# Mutating an antibody Fv against a bacterial DUF3461 family protein

Target, a bacterial DUF3461 family protein: MYETLNELGVSDLDQIERYTLRQEGDEDILKIYFKRKKGELFPHSMKFRHGRSKKMVQVDSGTHKYKEVSEISPTMLKLTQELDQLVHHEENVADFKKRILSDIDHLEKVMKRKLDQLRNDIETLE

Starting Fv, numbered sequentially along each chain: VH: QVQLVQSGAEVKKPGSSVKVSCKSSGGSSDKYLISWVRQAPGQGLDWMGGIIPSFSAEAYAQKFQGRVTISADIFSNTAYMELNSLTSEDTAVYFCARSLTPKGYNGLGVWGQGTTVTVSS VL: QSALTQPPAVSGTPGQRVTISCSGSDSYFERLLINWYQQFPGTAPKLLIYSNNKRPSVVPDRFSGSKSGTSASLAISGLQSEDEAEYYCAATNLAPLGEVFGGGTQLTVL

This is the structural model for those sequences.
């Protein structure tokens, strides 16, 4: 269920209080905050830093022109999806809608590229 | 067998910073927890922080938050610990150590030889 | 969470079984995993016991660990003169990853 969190060694899931996600330049910074206890010596937070994925997206198939697109990495996306099931994410509706629409657009582009690749592979069979 | 080989001893002035390296040989450490632990003369062990290089995931002991930066270069199989704003209380042996297991990260099973950092005016 | 408490010193004679205790101050200790380390002067620590009671294959089976309530113990059976060292317990938090060491226990073999 929480495979990505478990791979990070975060298995005591009821101790997660909240998280924040922000973009700094070409990196996404995820911070997971844990419930505080008096006199606690363990870290109050864990930081996950990941560069955004860079992909060359063809903007004109007739001219072989490409544009570099920066997007959230699959690992970071899965981690936030797992965290959203555990904690209340304080994001207004408009920002959440924008993020979901962006994720949908990304999936459509990836799927289209995969299908085009498969069609091209068939045409090059010898 | 994996071995952790650390950079050499350093003598530093108060207010400066130090960066210690920890190279893994005999195997990759990118999916393990690499921790930094220090020991002042005649004192016990003090966990500073750690990193899981493959996830770029890091955590720091509250005592060192803001002064320490831990990083890793997967290509060179090397982790780094940088401690800023040194005082004489930072005089210690600094160890890197790797978890025994990937996933779960249980126990610090492999230790470097230690790096002595002396902070004196 | 409070610091882990270990006795500063323990002694025994060759062949004896000795134990070294490690205690936490509250019930949160029950959620933690306890590791044990051995350290000789001038050397790096060595992992003896991890996850309360598990032993790396290179560690002799006369070393064992246990945990109950707010206390954990390292037991050394068949005590040898080579066991004279400093022993640390450490607690690992599973969220976030981290480790907190006890103050250490000097074992003297008489």
């Amino acid at each position: 269920m929480y495979e990505t969190l478990n791979e990070l060694g975060v298995s005591d899931l009821d101790q997660i209080e909240r998280y924040t996600l922000r973009q700094e330049g070409d990196e996404d910074i995820l911070k997971i905050y844990f419930k505080r206890k008096k006199g606690e010596l363990f870290p109050h937070s864990m930081k996950f830093r990941h560069g955004r994925s860079k992909k060359m997206v063809q903007v004109d198939s007739g001219t072989h022109k490409y544009k570099e697109v920066s997007e959230i990495s699959p690992t970071m996306l899965k981690l936030t999806q797992e965290l959203d099931q555990l904690v209340h994410h304080e994001e207004n509706v408009a920002d959440f809608k924008k993020r979901i629409l962006s994720d949908i657009d990304h999936l459509e582009k990836v799927m289209k590229r995969k299908l085009d690749q498969l069609r091209n592979d068939i045409e090059t069979l010898e | 067998q994996v071995q952790l080989v650390q950079s050499g001893a350093e003598v530093k002035k108060p207010g400066s910073s130090v960066k210690v390296s920890c190279k893994s040989s005999g195997g990759s450490s990118d999916k393990y927890l690499i921790s930094w632990v220090r020991q002042a003369p005649g004192q016990g062990l003090d966990w500073m922080g750690g990193i899981i290089p493959s996830f770029s995931a890091e955590a720091y002991a509250q005592k060192f938050q803001g002064r320490v930066t831990i990083s890793a270069d997967i290509f060179s199989n090397t982790a780094y610990m940088e401690l800023n704003s040194l005082t004489s209380e930072d005089t210690a042996v600094y160890f890197c150590a790797r978890s025994l297991t990937p996933k779960g990260y249980n126990g610090l099973g492999v230790w470097g030889q230690g790096t002595t950092v002396t902070v004196s005016s | 969470q409070s610091a882990l408490t270990q006795p500063p010193a323990v002694s025994g004679t060759p062949g004896q079984r000795v134990t070294i205790s490690c205690s936490g101050s509250d019930s949160y200790f029950e959620r933690l995993l306890i590791n044990w380390y051995q350290q000789f002067p001038g050397t790096a620590p060595k992992l003896l016991i991890y996850s309360n009671n598990k032993r790396p294959s290179v560690v002799p089976d006369r070393f064992s660990g246990s945990k109950s309530g707010t206390s954990a113990s390292l037991a050394i059976s068949g005590l040898q003169s080579e066991d004279e060292a400093e022993y640390y317990c450490a607690a690992t938090n599973l969220a976030p990853l981290g480790e907190v060491f006890g103050g250490g226990t000097q074992l003297t073999v008489l």

All structures and binding outcomes here are predictions from modeled interfaces, not measurements.

## VL Tyr28 to His and Pro96 to Asp

Q: VL Tyr28 in CDR-L1 rests on target Lys37, and Pro96 in CDR-L3 on target Phe34 and Pro43. What do His and Asp do in their places?

A: The pair is predicted to be strongly damaging, and the starting design remains the template. No reliable pose emerges. Burying a charge against nonpolar residues may be costly, though His28 could also contribute.

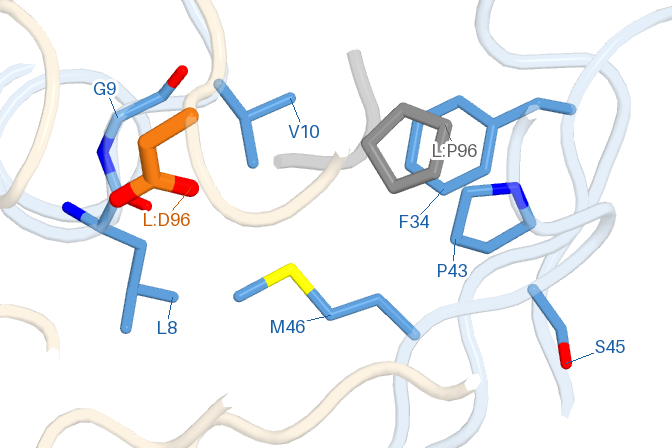
VL Pro96 to Asp near target Phe34 and Pro43, overlaid on the template pose, with the old side chain gray, the new orange and target residues blue. In every panel, a dashed line is a polar contact in that particular model; the text follows the consensus of the predictions, so the two can differ.

## VH Tyr105 to Phe and VL Pro96 to Val

Q: VH Tyr105 in CDR-H3 touches target Glu7, Leu8 and Gly9, hydrogen bonding to Glu7's backbone. VL Pro96 meets target Phe34 and Pro43. How do Phe and Val compare?

A: This variant is predicted to bind more tightly and becomes the template. Phe105 makes no consistent contact, while Val96 keeps both nonpolar partners. VH Phe55 and Ser56 gain hydrogen bonds to target His50 and Arg49, respectively, and VL Ala95 reaches target Gln15. The Fv may settle better against the target's strand, but neither mutation can be credited alone.

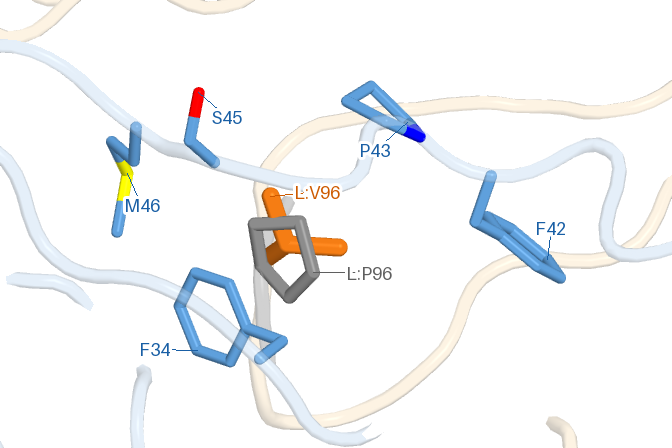
VL Pro96 to Val beside target Phe34 and Pro43.

## VL Asn93 to Thr and Val96 to Trp

Q: In CDR-L3, VL Asn93 leans on target Phe42, and Val96 on target Phe34 and Pro43. What follows with Thr and Trp?

A: The prediction is severely deleterious, so the template stays. The binding pose becomes uncertain. Trp may be too large for a space that accommodates Pro or Val, although Thr93 is not tested separately.

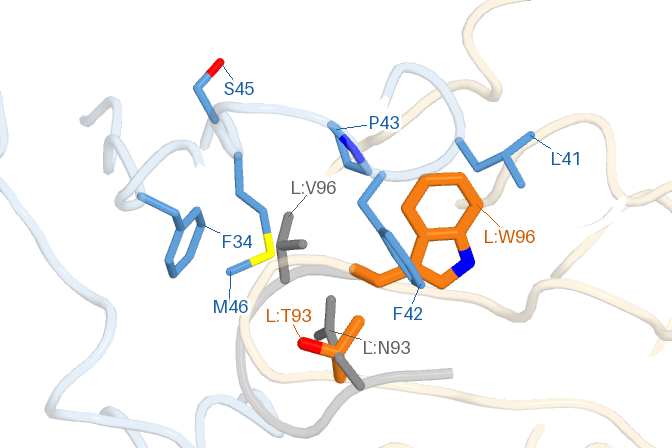
VL Val96 to Trp and Asn93 to Thr near target Phe34, Phe42 and Pro43.

## VL Val100 to His

Q: VL Val100 in CDR-L3 sits against target Leu41 and Phe42. How does His fare there?

A: It is predicted to bind far more weakly and is dropped. His100 keeps Leu41 but loses Phe42, while VH Ala59 picks up target Met46. This greasy patch probably prefers a compact aliphatic group to a polar ring.

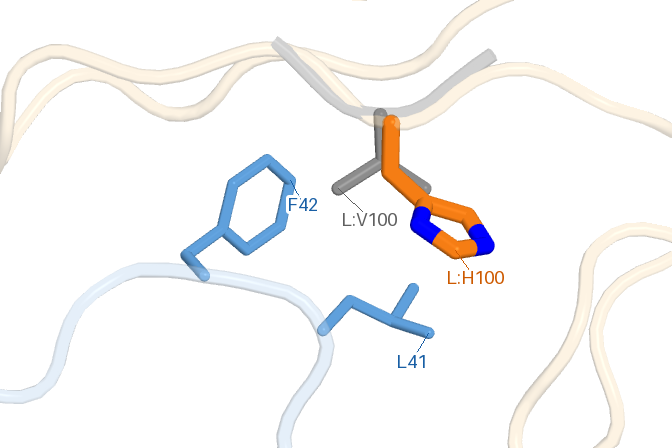
VL Val100 to His beside target Leu41 and Phe42.

## VH Ala59 to Gly

Q: VH Ala59 in CDR-H2 contacts target Pro43. What happens when Gly removes its methyl group?

A: The mutation is predicted to be highly damaging and is not kept. The model cannot place the Fv with confidence. Gly may both leave a gap and loosen the backbone next to VH Glu58, which pairs with the target's strand.

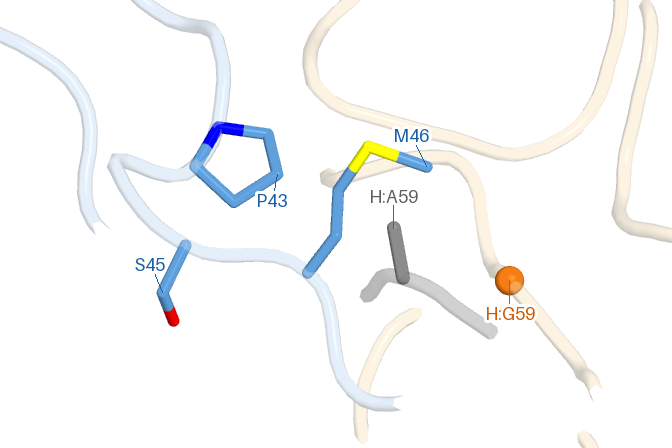
VH Ala59 to Gly near target Pro43 and Met46.

## VH Ser56 to Pro and VL Asn93 to Gly

Q: VH Ser56 in CDR-H2 hydrogen bonds to target Arg49 through both backbone and side chain. VL Asn93 touches target Phe42. What do Pro and Gly bring?

A: Much weaker binding is predicted, leaving the template unchanged. Both new residues only graze the target. VH Glu58 and Gln62 lose packing against target Lys47 and His44, despite new contacts elsewhere around target Gly9, Ser11 and Gln15. Pro has neither a backbone NH nor a hydroxyl, so it plausibly disrupts strand pairing; Gly93 may add to the cost.

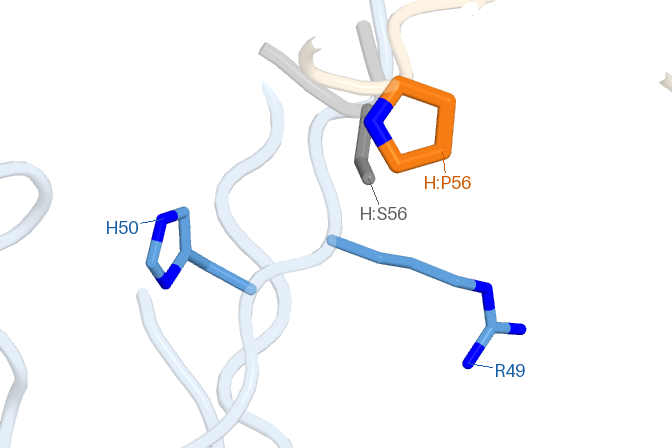
VH Ser56 to Pro beside target Arg49 and His50.

## VL Thr92 to Trp

Q: VL Thr92 in CDR-L3 only brushes target Phe42. What does the larger Trp do?

A: Trp is predicted to be strongly deleterious and is discarded. No dependable pose is found. A light contact need not mean spare room, and the indole may crowd the loop.

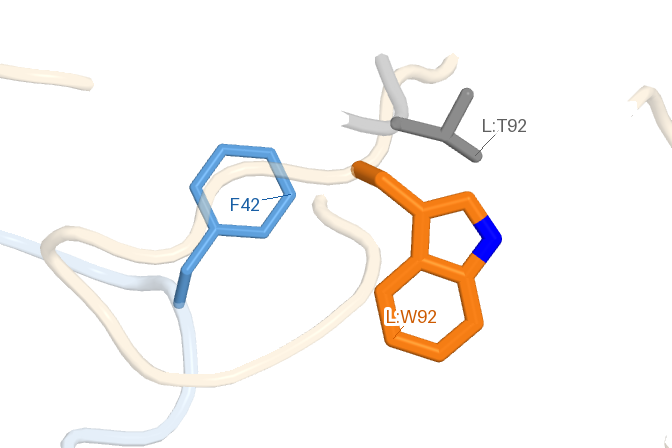
VL Thr92 to Trp near target Phe42, overlaid on the template pose.

## VH Glu58 to Asn and VL Arg31 to Ser

Q: VH Glu58 in CDR-H2 lies against target Lys47, pairing backbone to backbone. VL Arg31 in CDR-L1 forms salt bridges with target Asp12 and Asp14. What if they become Asn and Ser?

A: Together they are predicted to be very damaging, and neither is retained. The complex has no trustworthy pose. Each removes a charge that complements the target nearby, so either could be responsible.

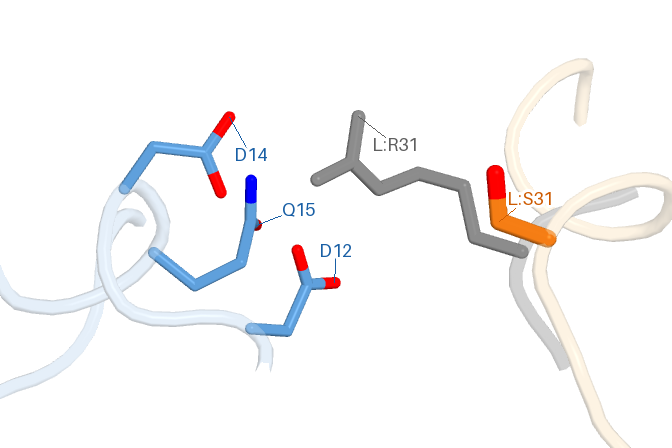
VL Arg31 to Ser near target Asp12 and Asp14, overlaid on the template pose.

## VL Leu94 to Tyr

Q: VL Leu94 in CDR-L3 makes backbone hydrogen bonds with target Ser11 and Asp12, and rests against Asp12. How does Tyr perform?

A: The variant is predicted to bind more weakly, so Leu stays. Tyr keeps the same contacts and VH Ala59 adds target Met46, which leaves the loss unexplained.

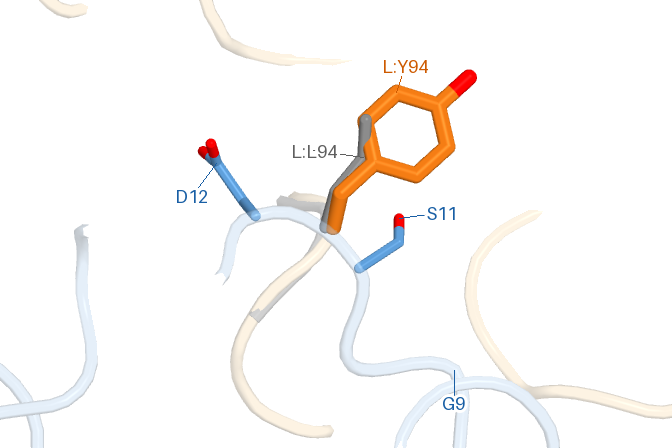
VL Leu94 to Tyr beside target Ser11 and Asp12.

## VH Glu58 to Gln and VL Ala95 to Ile

Q: VH Glu58 pairs with target Lys47, while VL Ala95 in CDR-L3 touches target Gln15 and Phe34. What comes of Gln and Ile?

A: A heavily deleterious effect is predicted, and the template holds. The Fv's placement is unresolved. Ile may overfill Ala's niche, or the lost negative charge near Lys47 may matter.

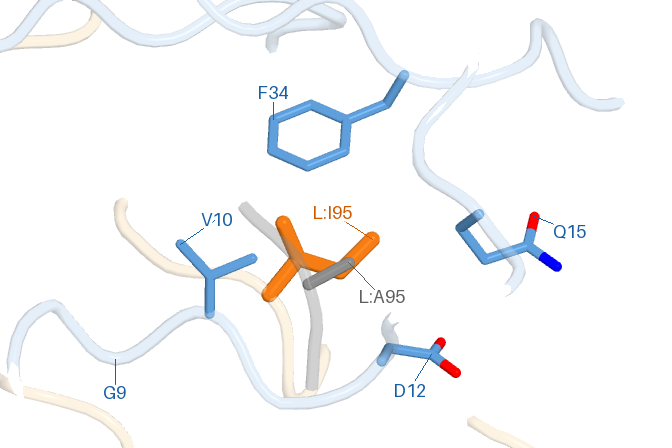
VL Ala95 to Ile near target Gln15 and Phe34.

## VH Phe55 to Thr and Glu58 to Ile

Q: VH Phe55 in CDR-H2 nestles among target Glu7, Leu8, Phe48 and Thr75, and its backbone bonds to target His50. VH Glu58 adjoins target Lys47. How do Thr and Ile do?

A: This pair is predicted to bind far more weakly and is set aside. Modeling yields no convincing pose. Thr probably cannot fill the ring's space, and Ile again removes the charge at 58; their effects cannot be separated.

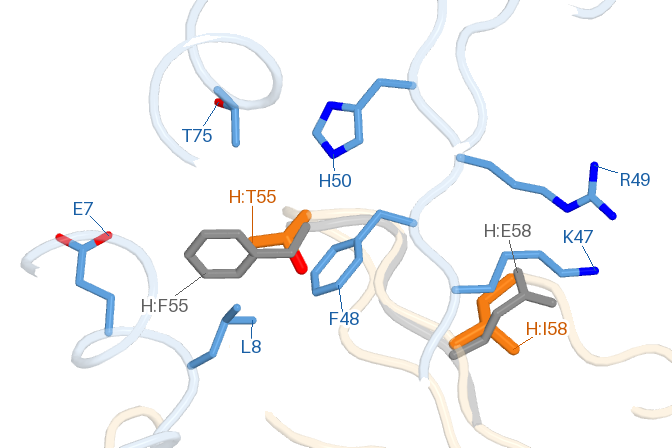
VH Phe55 to Thr and Glu58 to Ile near target Leu8, Lys47 and Phe48, overlaid on the template pose.

## VL Leu94 to Gly and Val96 to Pro

Q: VL Leu94 binds the backbone of target Ser11 and Asp12, and Val96 touches target Phe34 and Pro43. What about Gly alongside the original Pro?

A: The combination is predicted to be damaging and is not adopted. Gly94 keeps the backbone bonds, but Pro96 now meets target Gly9, Val10 and Met46. VH Phe55 and Ser56 lose their recently gained hydrogen bonds, and Phe55 leaves target Phe48. A shifted CDR-L3 may pull CDR-H2 out of position.

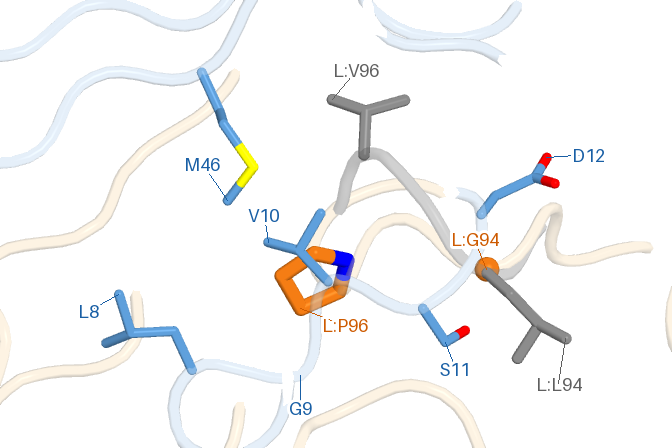
VL Val96 to Pro and Leu94 to Gly near target Val10, Ser11 and Met46, with the template overlaid on the new pose.

## VL Leu94 to Gln

Q: VL Leu94 lies against target Asp12, its backbone bonded to that residue and Ser11. What changes with Gln?

A: Gln is predicted to be beneficial, and this variant becomes the template. The backbone bonds persist, and the side chain trades Asp12 packing for a hydrogen bond to Ser11. An amide likely suits this polar loop better than Leu or bulky Tyr.

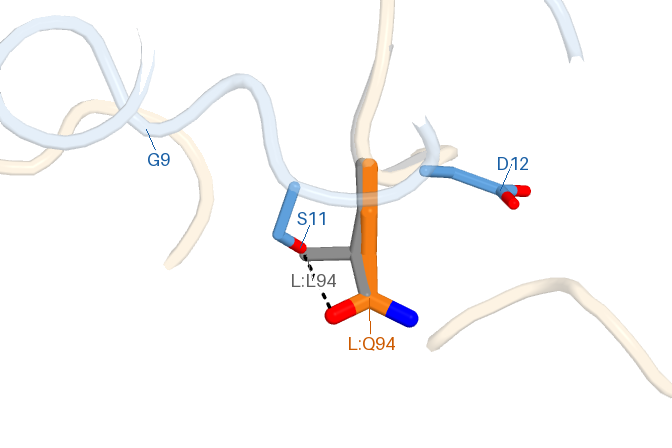
VL Leu94 to Gln beside target Ser11 and Asp12.

## VL Val100 to Tyr

Q: VL Val100 contacts target Leu41 and Phe42. What is the effect of Tyr?

A: Weaker binding is predicted, so Val remains. Tyr keeps both partners, reaches target Pro43 and hydrogen bonds to Leu41's backbone. These added contacts do not explain the loss; as with His, a ring may fit awkwardly.

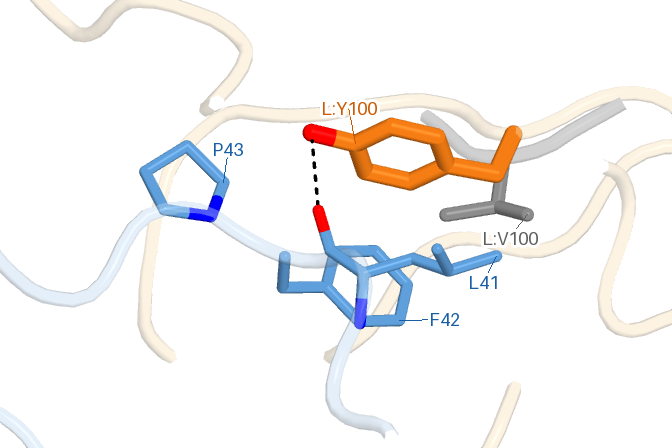
VL Val100 to Tyr beside target Leu41, Phe42 and Pro43.

## VL Gln94 to Asn

Q: VL Gln94 bonds to the backbone of target Ser11 and Asp12, and its side chain also bonds to Ser11. How does the shorter Asn compare?

A: The swap is predicted to be neutral, and the template keeps Gln. Asn preserves the backbone bonds and touches Asp12, but lacks the side-chain bond to Ser11. Modest size and polarity may therefore matter more than that particular bond.

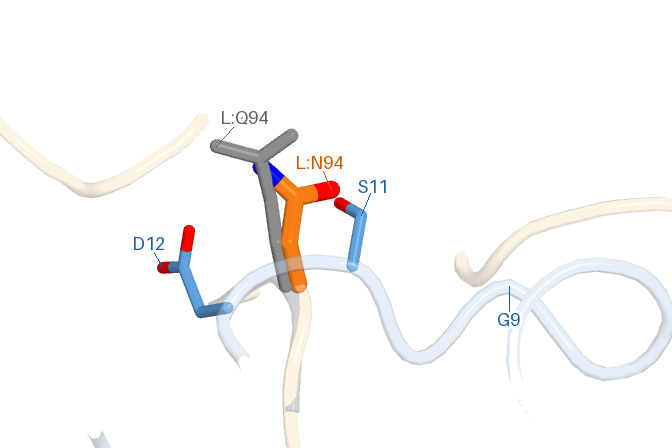
VL Gln94 to Asn beside target Ser11 and Asp12.

## The resulting design

The best design carries VH Tyr105 to Phe, VL Pro96 to Val and VL Leu94 to Gln. It has a confidently modeled interface and is predicted to bind far more tightly than the starting Fv.

Final sequence: VH: QVQLVQSGAEVKKPGSSVKVSCKSSGGSSDKYLISWVRQAPGQGLDWMGGIIPSFSAEAYAQKFQGRVTISADIFSNTAYMELNSLTSEDTAVYFCARSLTPKGFNGLGVWGQGTTVTVSS VL: QSALTQPPAVSGTPGQRVTISCSGSDSYFERLLINWYQQFPGTAPKLLIYSNNKRPSVVPDRFSGSKSGTSASLAISGLQSEDEAEYYCAATNQAVLGEVFGGGTQLTVL

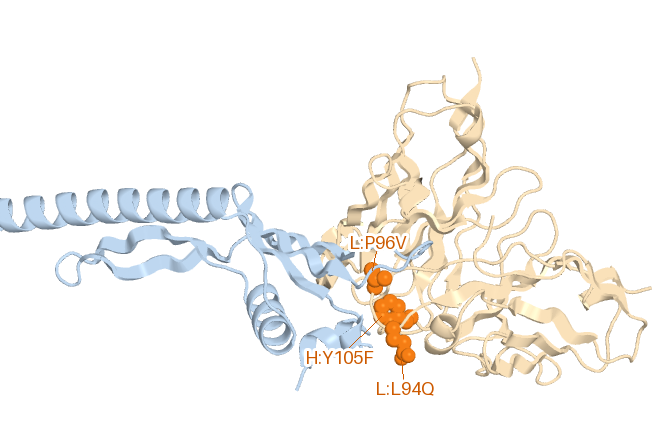
The final complex, with the target pale blue, the binder pale orange and mutated side chains as orange spheres.

## What this target wants

The predictions favor backbone pairing at two sites: VH Ser56 and Glu58 along target Arg49 and Lys47, and VL position 94 along target Ser11 and Asp12. At 94, they favor an amide side chain, Gln or Asn.

They also favor compact nonpolar residues against the target's patch of Phe34, Leu41, Phe42 and Pro43: VH Ala59 and VL Ala95, Val96 and Val100. VH Phe55 supplies an aromatic ring by target Leu8 and Phe48, while VH Glu58 and VL Arg31 complement target charges. Phe at VH 105 accompanies a predicted gain. Evidence for Phe55, Ser56, Glu58, Phe105, Arg31, Ala95 and Val96 comes only from paired mutations.

The clearest things to avoid, by these predictions, are Gly at VH 59 and rings at VL 92, 94 or 100, even when they add contacts. More tentatively, avoid Pro at VH 56, bulk at VL 95 or 96, Asp at VL 96 and removing the complementary charges.